# Reading a Minibinder Interface on a Glycosyl Hydrolase Family 32 Domain

The target is a glycosyl hydrolase family 32 N-terminal domain-containing protein from an unclassified Planctomycetota bacterium; the sequence here may be one domain of it. The poses and the binding outcomes below are all computed, not measured, so experiments could disagree.

## The starting design and how it sits

The target chain: MIINSDGEYLMYYVYDWYGDNSVRAATSTDGLAWTRFRIIGFKDNSMDPDVIQLDDGSYRIYFVNYLILSDFRSGPLSIHSAVSSDGVTWTYRGIEIQPAEPWERTWVGDPDTVEIGNGSHRMYYYGMDENDNSDIVSAVSQW

The binder is a 76-residue helical minibinder: SDEEVENFDFDYVAESIERGENLKEVMRLLMELWRSLRERLEEALDSGDTERFARLYALLIRAQLLIVAVYKKLKQ

Predicted starting complex, target first:
């Protein structure tokens, strides 16, 4: 959830319909009354969305899905990204974070991104190893 | 200090959401918490206090999940 450059609240969230996850969106002027709006460009099984607004006013979103985006749940959960000029139509960009080693991580999820200055962002996310141990880890990217 | 956000009554909020009671007040409390956590996370980042950041980040995720839960209840 963010407050955009126009001072409006934007929330991207997971709607669970009988075990099928989809990303949905809502907006608010005060954080209390919310209005849903339709979005385009997300695959089924997208989870844990985290949105930022870039310096040019466009948006980047990070989300969890299986490593291979298909009709089948293929590979470990990984962090993916998409971009949008308006927050409505999203264009897929690729995998940002994936598990490196089985003994270090079995999945990654729950991304949250903060601006650290001059177009650089730090993402915080959970990594889970084969023993269900988790820790908060981070990566830096430049947009 | 982070006592105010760390002492937030998540149990009261979770129960209120489950019962569908006081949802507007609960949303107000959650949004106040969310705004405070965002400010404190920026401070922890600026100071390089990674342990403080990790504690506050866990609270932020919980607050965001509860905000979504209240929103879904208010739409019913």
């Amino acid at each position: 959830m963010i407050i955009n450059s126009d001072g409006e609240y934007l929330m991207y969230y997971v709607y669970d319909w009988y075990g099928d996850n989809s990303v949905r969106a809502a907006t608010s002027t005060d954080g209390l009354a919310w209005t849903r709006f339709r979005i385009i460009g997300f695959k089924d099984n997208s989870m844990d969305p985290d949105v930022i607004q870039l310096d040019d006013g466009s948006y980047r979103i990070y989300f969890v899905n299986y490593l291979i985006l298909s009709d089948f749940r293929s590979g470990p959960l990984s962090i993916h990204s998409a971009v949008s000029s308006d927050g409505v139509t999203w264009t897929y960009r690729g995998i940002e974070i994936q598990p490196a080693e089985p003994w270090e991580r079995t999945w990654v999820g729950d991304p949250d991104t903060v601006e650290i200055g001059n177009g650089s962002h730090r993402m915080y996310y959970y990594g889970m190893d084969e023993n269900d141990n988790s820790d908060i880890v981070s990566a830096v990217s430049q947009w | 200090s982070d006592e105010e956000v760390e002492n937030f009554d998540f149990d009261y909020v979770a129960e209120s959401i489950e019962r569908g009671e006081n949802l507007k007040e609960v949303m107000r409390l959650l949004m106040e918490l969310w705004r405070s956590l965002r400010e404190r996370l920026e401070e922890a980042l600026d100071s390089g206090d990674t342990e403080r950041f990790a504690r506050l980040y866990a609270l932020l995720i919980r607050a965001q999940l509860l905000i979504v839960a209240v929103y879904k209840k208010l739409k019913q």

Two of its helices, the third and fourth, lie against the target. On helix 3, the binder's M31 and W34 pack around the target's M1, I2, I3 and Y9, while R38 forms a salt bridge with the target's D112 and L45 rests on V114. On helix 4, F53 and Y57 meet the target's aromatic strand residues, including Y124 and Y126. Further along, V68, Y71 and K72 gather around the target's Y13, and K75 hydrogen-bonds to the backbone of W34.

Each variant below is made from the best design so far, called the baseline. A variant replaces it only when its predicted binding is better.

## Q to N at position 64

Q: The binder's Q64, on helix 4, only grazes the target's M1. Is the variant with Q to N at position 64 worse at binding the target than the baseline?

A: No, it is predicted to be equivalent, and the baseline stays as it is. The pose shifts: N64 now hydrogen-bonds to the backbone of the target's Y66, while the binder's M27 loses its packing on L32. One plausible reading is that the new polar contact and the lost greasy one roughly cancel.

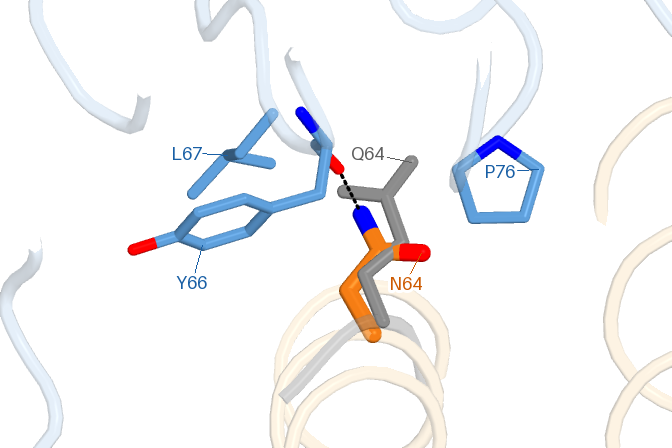
Q to N at position 64 near the target's Y66, L67 and P76, with the old binder laid onto the new pose; the old side chain is gray, the new one orange and the target's residues blue. Here and below, any dashes link polar atoms that lie close in one sampled model; some don't hold up in repeat predictions, and the text doesn't count them.

## W to V at position 34, L to Y at position 45, K to L at position 75

Q: Here W34 gives up its packing on the target's M1, I2 and I3, L45 its packing on V114, and K75 its hydrogen bond to the backbone of W34. Characterise the effect of these three substitutions on binding to the target.

A: Unfavourable: predicted binding suffers, and the baseline is kept. The model settles on no trustworthy pose, so the new contacts can't be read. Valine is much smaller than tryptophan and has no ring, which may contribute, but the three substitutions can't be separated.

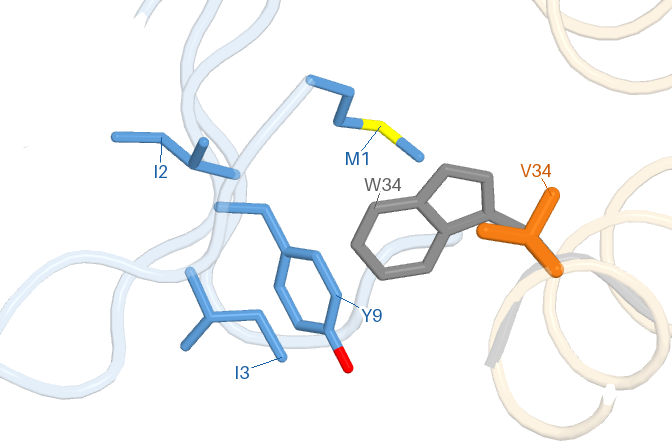
W to V at position 34, laid onto the earlier design's pose, with the target's M1, I2, I3 and Y9.

## W to M at position 34

Q: Now W34, which packs on the target's M1, I2 and I3, changes alone. For binding to the target, is the variant with W to M at position 34 an upgrade or a downgrade?

A: A downgrade, and a large one by prediction; the baseline stands. Again there is no reliable pose to inspect. Methionine is hydrophobic too, so the likely loss is tryptophan's broad aromatic surface rather than greasiness as such.

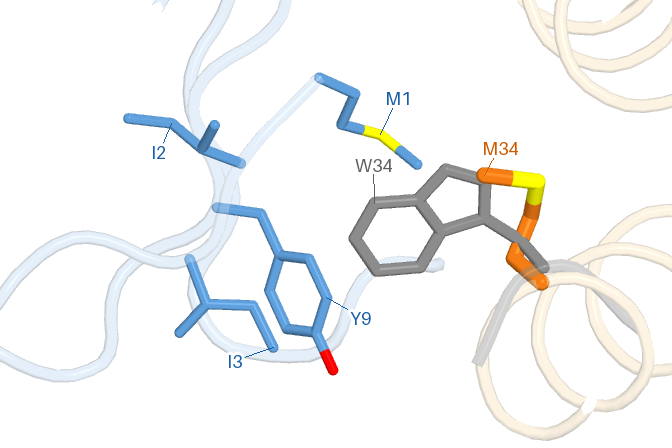
W to M at position 34, laid onto the earlier design's pose, with the target's M1, I2, I3 and Y9.

## L to R at position 45, F to P at position 53, Y to K at position 71

Q: L45 packs on the target's V114 and F53 on Y124. Y71 packs on M11, Y13, A26 and W34 and also hydrogen-bonds to Y13. Is the variant with L to R at position 45, F to P at position 53 and Y to K at position 71 a weaker or stronger partner for the target?

A: Weaker, it appears from the predictions, so the baseline is unchanged. The variant's pose is too uncertain to show what replaces the old contacts. Two aromatic side chains disappear at once, which probably hurts, though no single substitution can be blamed.

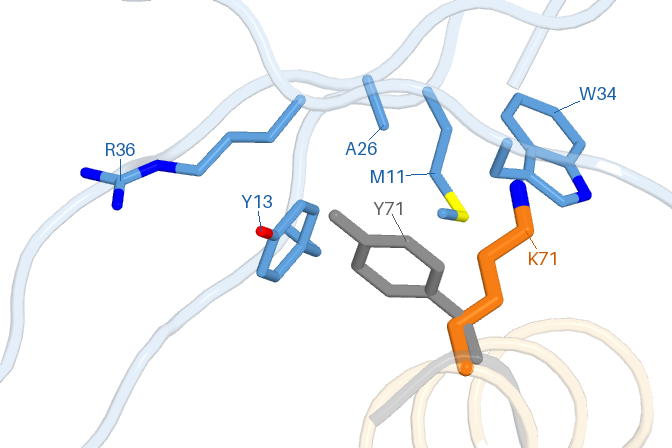
Y to K at position 71, laid onto the earlier design's pose, with the target's M11, Y13, A26, W34 and R36.

## R to G at position 38, V to F at position 68

Q: R38 makes a salt bridge with the target's D112, and V68 packs on Y13. When comparing with the baseline, could you kindly tell me if the version with R to G at position 38 and V to F at position 68 has improved binding to the target?

A: No, predicted binding has declined, and by a wide margin. The baseline remains. The model offers no dependable pose. Glycine has no side chain with which to answer D112's charge, a likely cost, but the bulkier phenylalanine could be at fault as well.

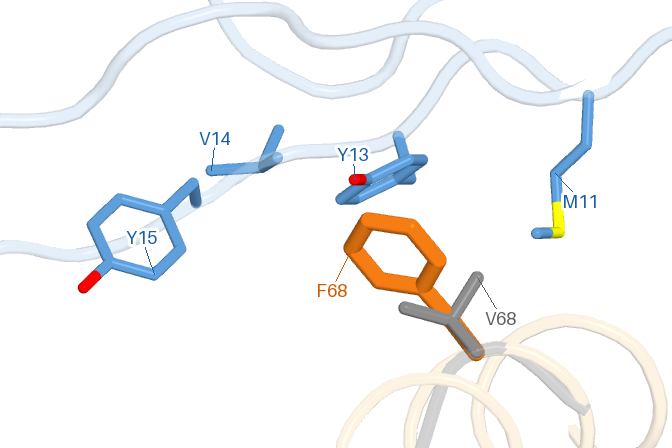
V to F at position 68, laid onto the earlier design's pose, with the target's M11, Y13, V14 and Y15.

## V to R at position 68

Q: V68, packed on the target's Y13, is now changed by itself. Is the variant with V to R at position 68 worse at binding the target than the baseline?

A: Yes, it is predicted to be worse, and the baseline holds. No contacts can be assigned to R68 with confidence. A long, charged side chain seems a poor substitute for a compact hydrophobic one here.

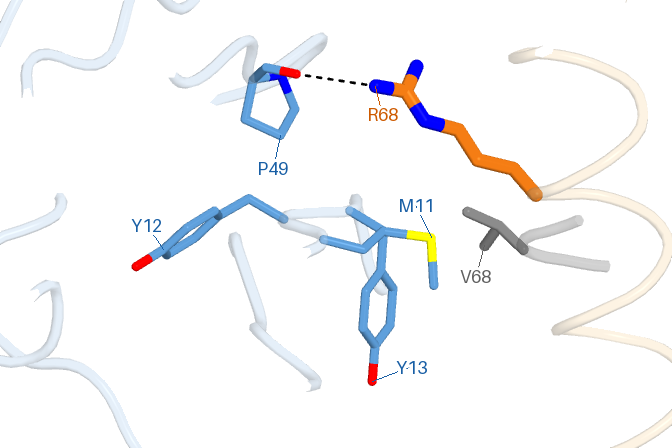
V to R at position 68, with the target's M11, Y12, Y13 and P49.

## M to L at position 31, R to T at position 38, Q to G at position 64

Q: M31 packs on the target's M1, Y9 and G31, R38 pairs with D112, and Q64 brushes M1. Characterise the effect of M to L at position 31, R to T at position 38 and Q to G at position 64 on binding to the target.

A: Strongly unfavourable: predicted binding drops far below the baseline, which is retained. The pose can't be trusted. Threonine carries no charge to pair with D112, a plausible part of the loss, but the trial doesn't apportion it.

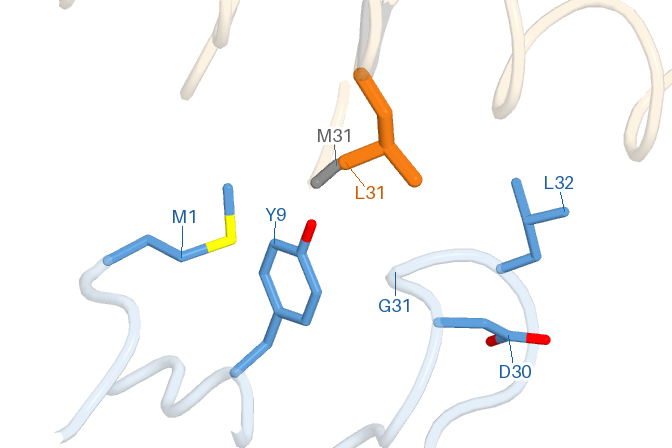
M to L at position 31, laid onto the earlier design's pose, with the target's M1, Y9, D30, G31 and L32.

## M to P at position 31

Q: M31, in the middle of helix 3, packs on the target's M1, Y9 and G31. For binding to the target, is the variant with M to P at position 31 an upgrade or a downgrade?

A: A downgrade, predicted to be severe; the baseline carries on. No firm pose emerges. Proline tends to disrupt helices, so the damage may reach beyond this one side chain.

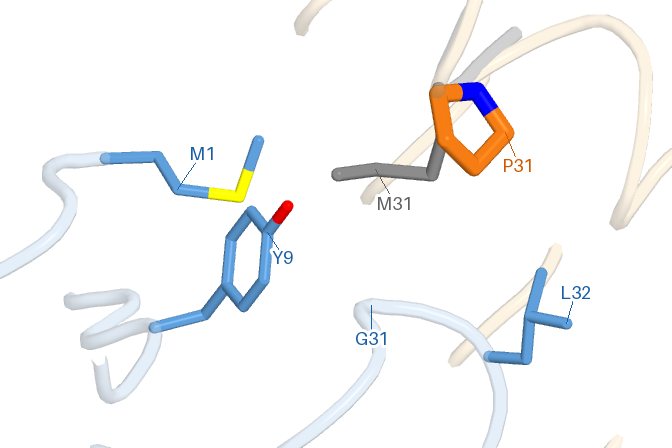
M to P at position 31, laid onto the earlier design's pose, with the target's M1, Y9, G31 and L32.

## W to M at position 34, K to M at position 72

Q: W34 packs on the target's M1, I2 and I3. K72 packs on Y13 and hydrogen-bonds to the backbone of V14. Is the variant with W to M at position 34 and K to M at position 72 a weaker or stronger partner for the target?

A: Much weaker, it appears from the predictions, and the baseline stays put. The contacts are unresolved once more. Losing the tryptophan is a likely contributor, since the same substitution alone is also predicted to be far worse; what K72 adds remains unclear.

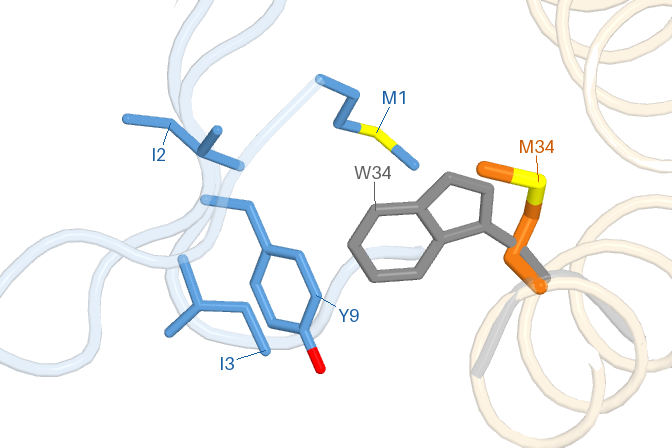
W to M at position 34, laid onto the earlier design's pose, with the target's M1, I2, I3 and Y9.

## L to R at position 41

Q: L41, on helix 3, has no steady contact with the target. When comparing with the baseline, could you kindly tell me if the version with L to R at position 41 has improved binding to the target?

A: Yes, predicted binding has improved, and this variant becomes the new baseline. R41 forms a salt bridge with the target's D112. Placing a positive charge beside an acidic residue probably explains the gain.

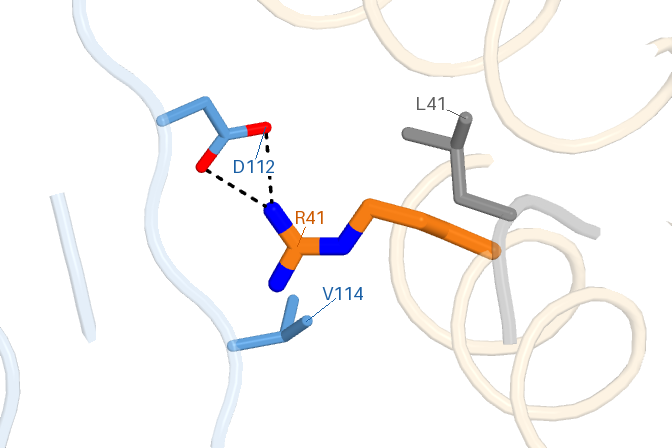
L to R at position 41, with the target's D112 and V114.

## L to E at position 45, L to S at position 66

Q: L45 packs on the target's V114, while L66, on helix 4, has no steady target contact. Is the variant with L to E at position 45 and L to S at position 66 worse at binding the target than the baseline?

A: No, it is predicted to be better, and both substitutions are carried forward. E45 still packs on V114, adds Y124, and gains a salt bridge with R122 and a hydrogen bond to Y124. S66 still touches nothing steadily, and the binder's M31 now packs on the target's W34. The new charge pairing is the likeliest source of the gain, though S66 is not ruled out.

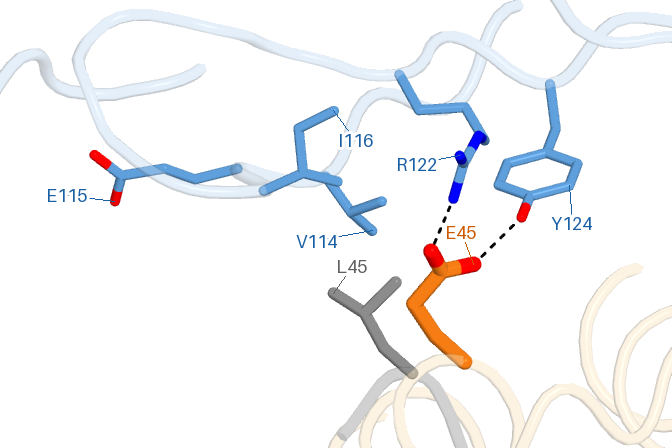
L to E at position 45, with the target's V114, E115, I116, R122 and Y124.

## D to K at position 46, L to K at position 65, L to M at position 74

Q: None of D46, L65 and L74 holds a steady contact with the target. Characterise the effect of D to K at position 46, L to K at position 65 and L to M at position 74 on binding to the target.

A: Favourable: binding is predicted to improve greatly, and all three substitutions join the baseline. K65 forms a salt bridge with the target's D110, M74 just reaches L32, and K46 stays out of contact. The K65 pairing is the clearest candidate, but this trial alone can't credit it.

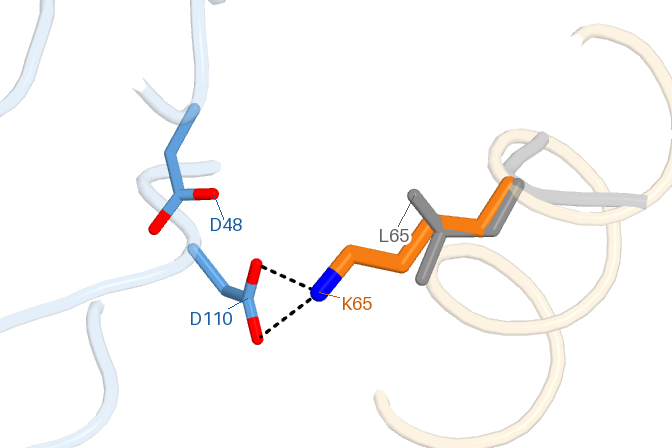
L to K at position 65, with the target's D48 and D110.

## L to M at position 60, I to T at position 67

Q: L60 lightly touches the target's D112, and I67 packs on M1. For binding to the target, is the variant with L to M at position 60 and I to T at position 67 an upgrade or a downgrade?

A: A downgrade, by prediction, so the baseline is kept. Both new residues keep their old partners, but M31 loses its packing on Y9 and W34, and R38 loses its hydrogen bond to the backbone of M1. Threonine is more polar than isoleucine, which may loosen this greasy patch, though the two substitutions are not separated.

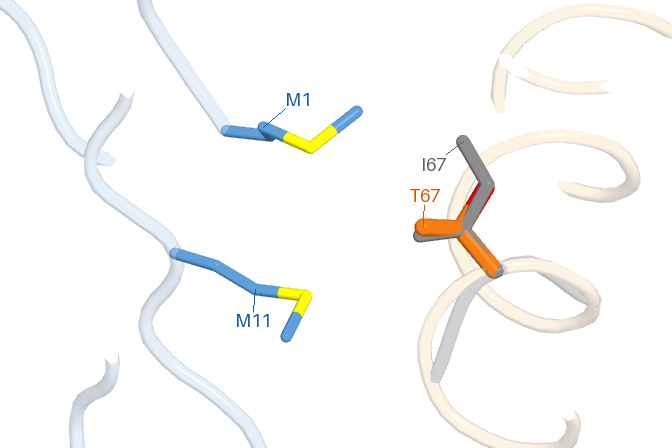
I to T at position 67, with the target's M1 and M11.

## M to S at position 27, R to Q at position 28, E to D at position 42

Q: M27 packs on the target's L32, R28 grazes that same residue, and E42 skims V114. Is the variant with M to S at position 27, R to Q at position 28 and E to D at position 42 a weaker or stronger partner for the target?

A: Apparently neither; predicted binding is about level, and the baseline remains. S27 makes only slight contact with G31 and L32, while Q28 takes over the packing on L32. D42 still skims V114. M31 loses its packing on W34, and K75 its hydrogen bond to the W34 backbone. Q28's new contact may offset some of those losses.

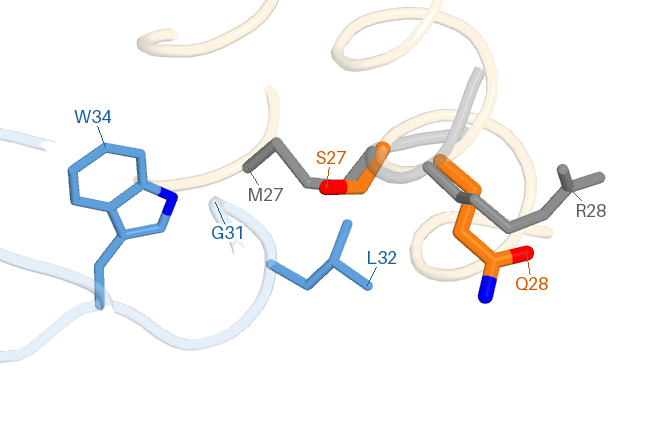
M to S at position 27 and R to Q at position 28, with the target's G31, L32 and W34.

## K to L at position 65

Q: K65 holds a salt bridge with the target's D110. When comparing with the baseline, could you kindly tell me if the version with K to L at position 65 has improved binding to the target?

A: No, predicted binding has declined, and the baseline keeps its lysine. L65 makes no steady contact with the target. An uncharged side chain can't pair with D110, which is the likely reason.

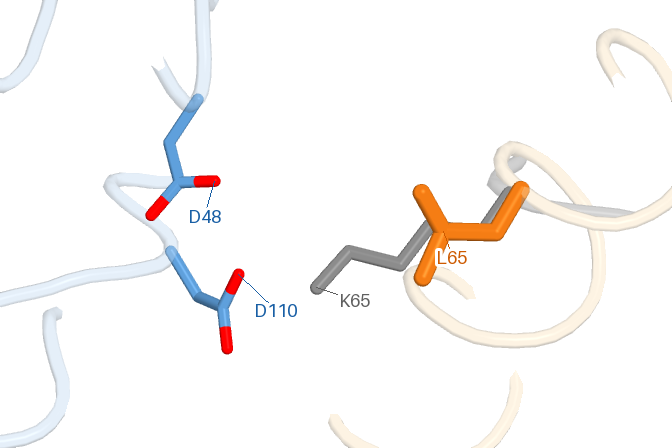
K to L at position 65, with the target's D48 and D110.

## E to R at position 45

Q: E45 packs on the target's V114, I116, R122 and Y124, with a salt bridge to R122 and a hydrogen bond to Y124. Is the variant with E to R at position 45 worse at binding the target than the baseline?

A: Yes, it is predicted to be far worse, and the baseline is unchanged. R45 still packs on V114 and Y124 but loses both polar links. Nearby, R41 no longer packs on D112, nor F53 on V114, while Y57 trades some contacts for others. Setting one positive charge near another, the target's R122, is the probable problem.

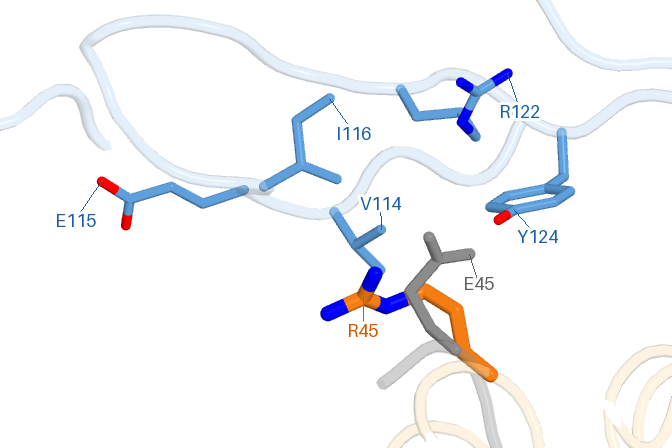
E to R at position 45, with the target's V114, E115, I116, R122 and Y124.

## The best design

The best design by prediction is the baseline that emerged from D to K at position 46, L to K at position 65 and L to M at position 74. It also carries R41, E45 and S66, and is predicted to bind far better than the starting design.

The final binder: SDEEVENFDFDYVAESIERGENLKEVMRLLMELWRSLRERREEAEKSGDTERFARLYALLIRAQKSIVAVYKKMKQ

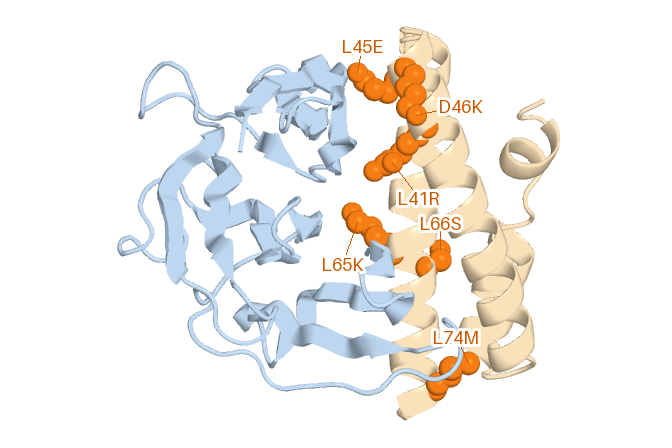
The whole final complex, with the target pale blue, the binder pale orange and the side chains that differ from the start shown as orange spheres.

## What this target wants from a binder

The predictions favor a greasy core bordered by well-matched charges. In the core, position 34 wants tryptophan: methionine alone is predicted to be far worse, and valine fares poorly in company. Position 31 suits methionine and should avoid proline; leucine was tried only alongside other changes, so its own effect is open. Position 68 favors a compact hydrophobic residue over arginine, with phenylalanine's effect unresolved. Y71, F53 and Y57 contribute aromatic contacts, though none of them was tested alone.

Around that core, the target's charges call for opposites. Arginine at 41 suits D112, lysine at 65 suits D110, and glutamate at 45 suits R122. Leucine at 65 and arginine at 45 each lower predicted binding when tested singly. R38 also looks worth keeping, but both of its replacements came with other changes.

Some places look more forgiving. Asparagine is tolerated at 64, and serine at 27 is tolerated when glutamine at 28 and aspartate at 42 come with it. What K46, S66 and M74 contribute by themselves remains unknown.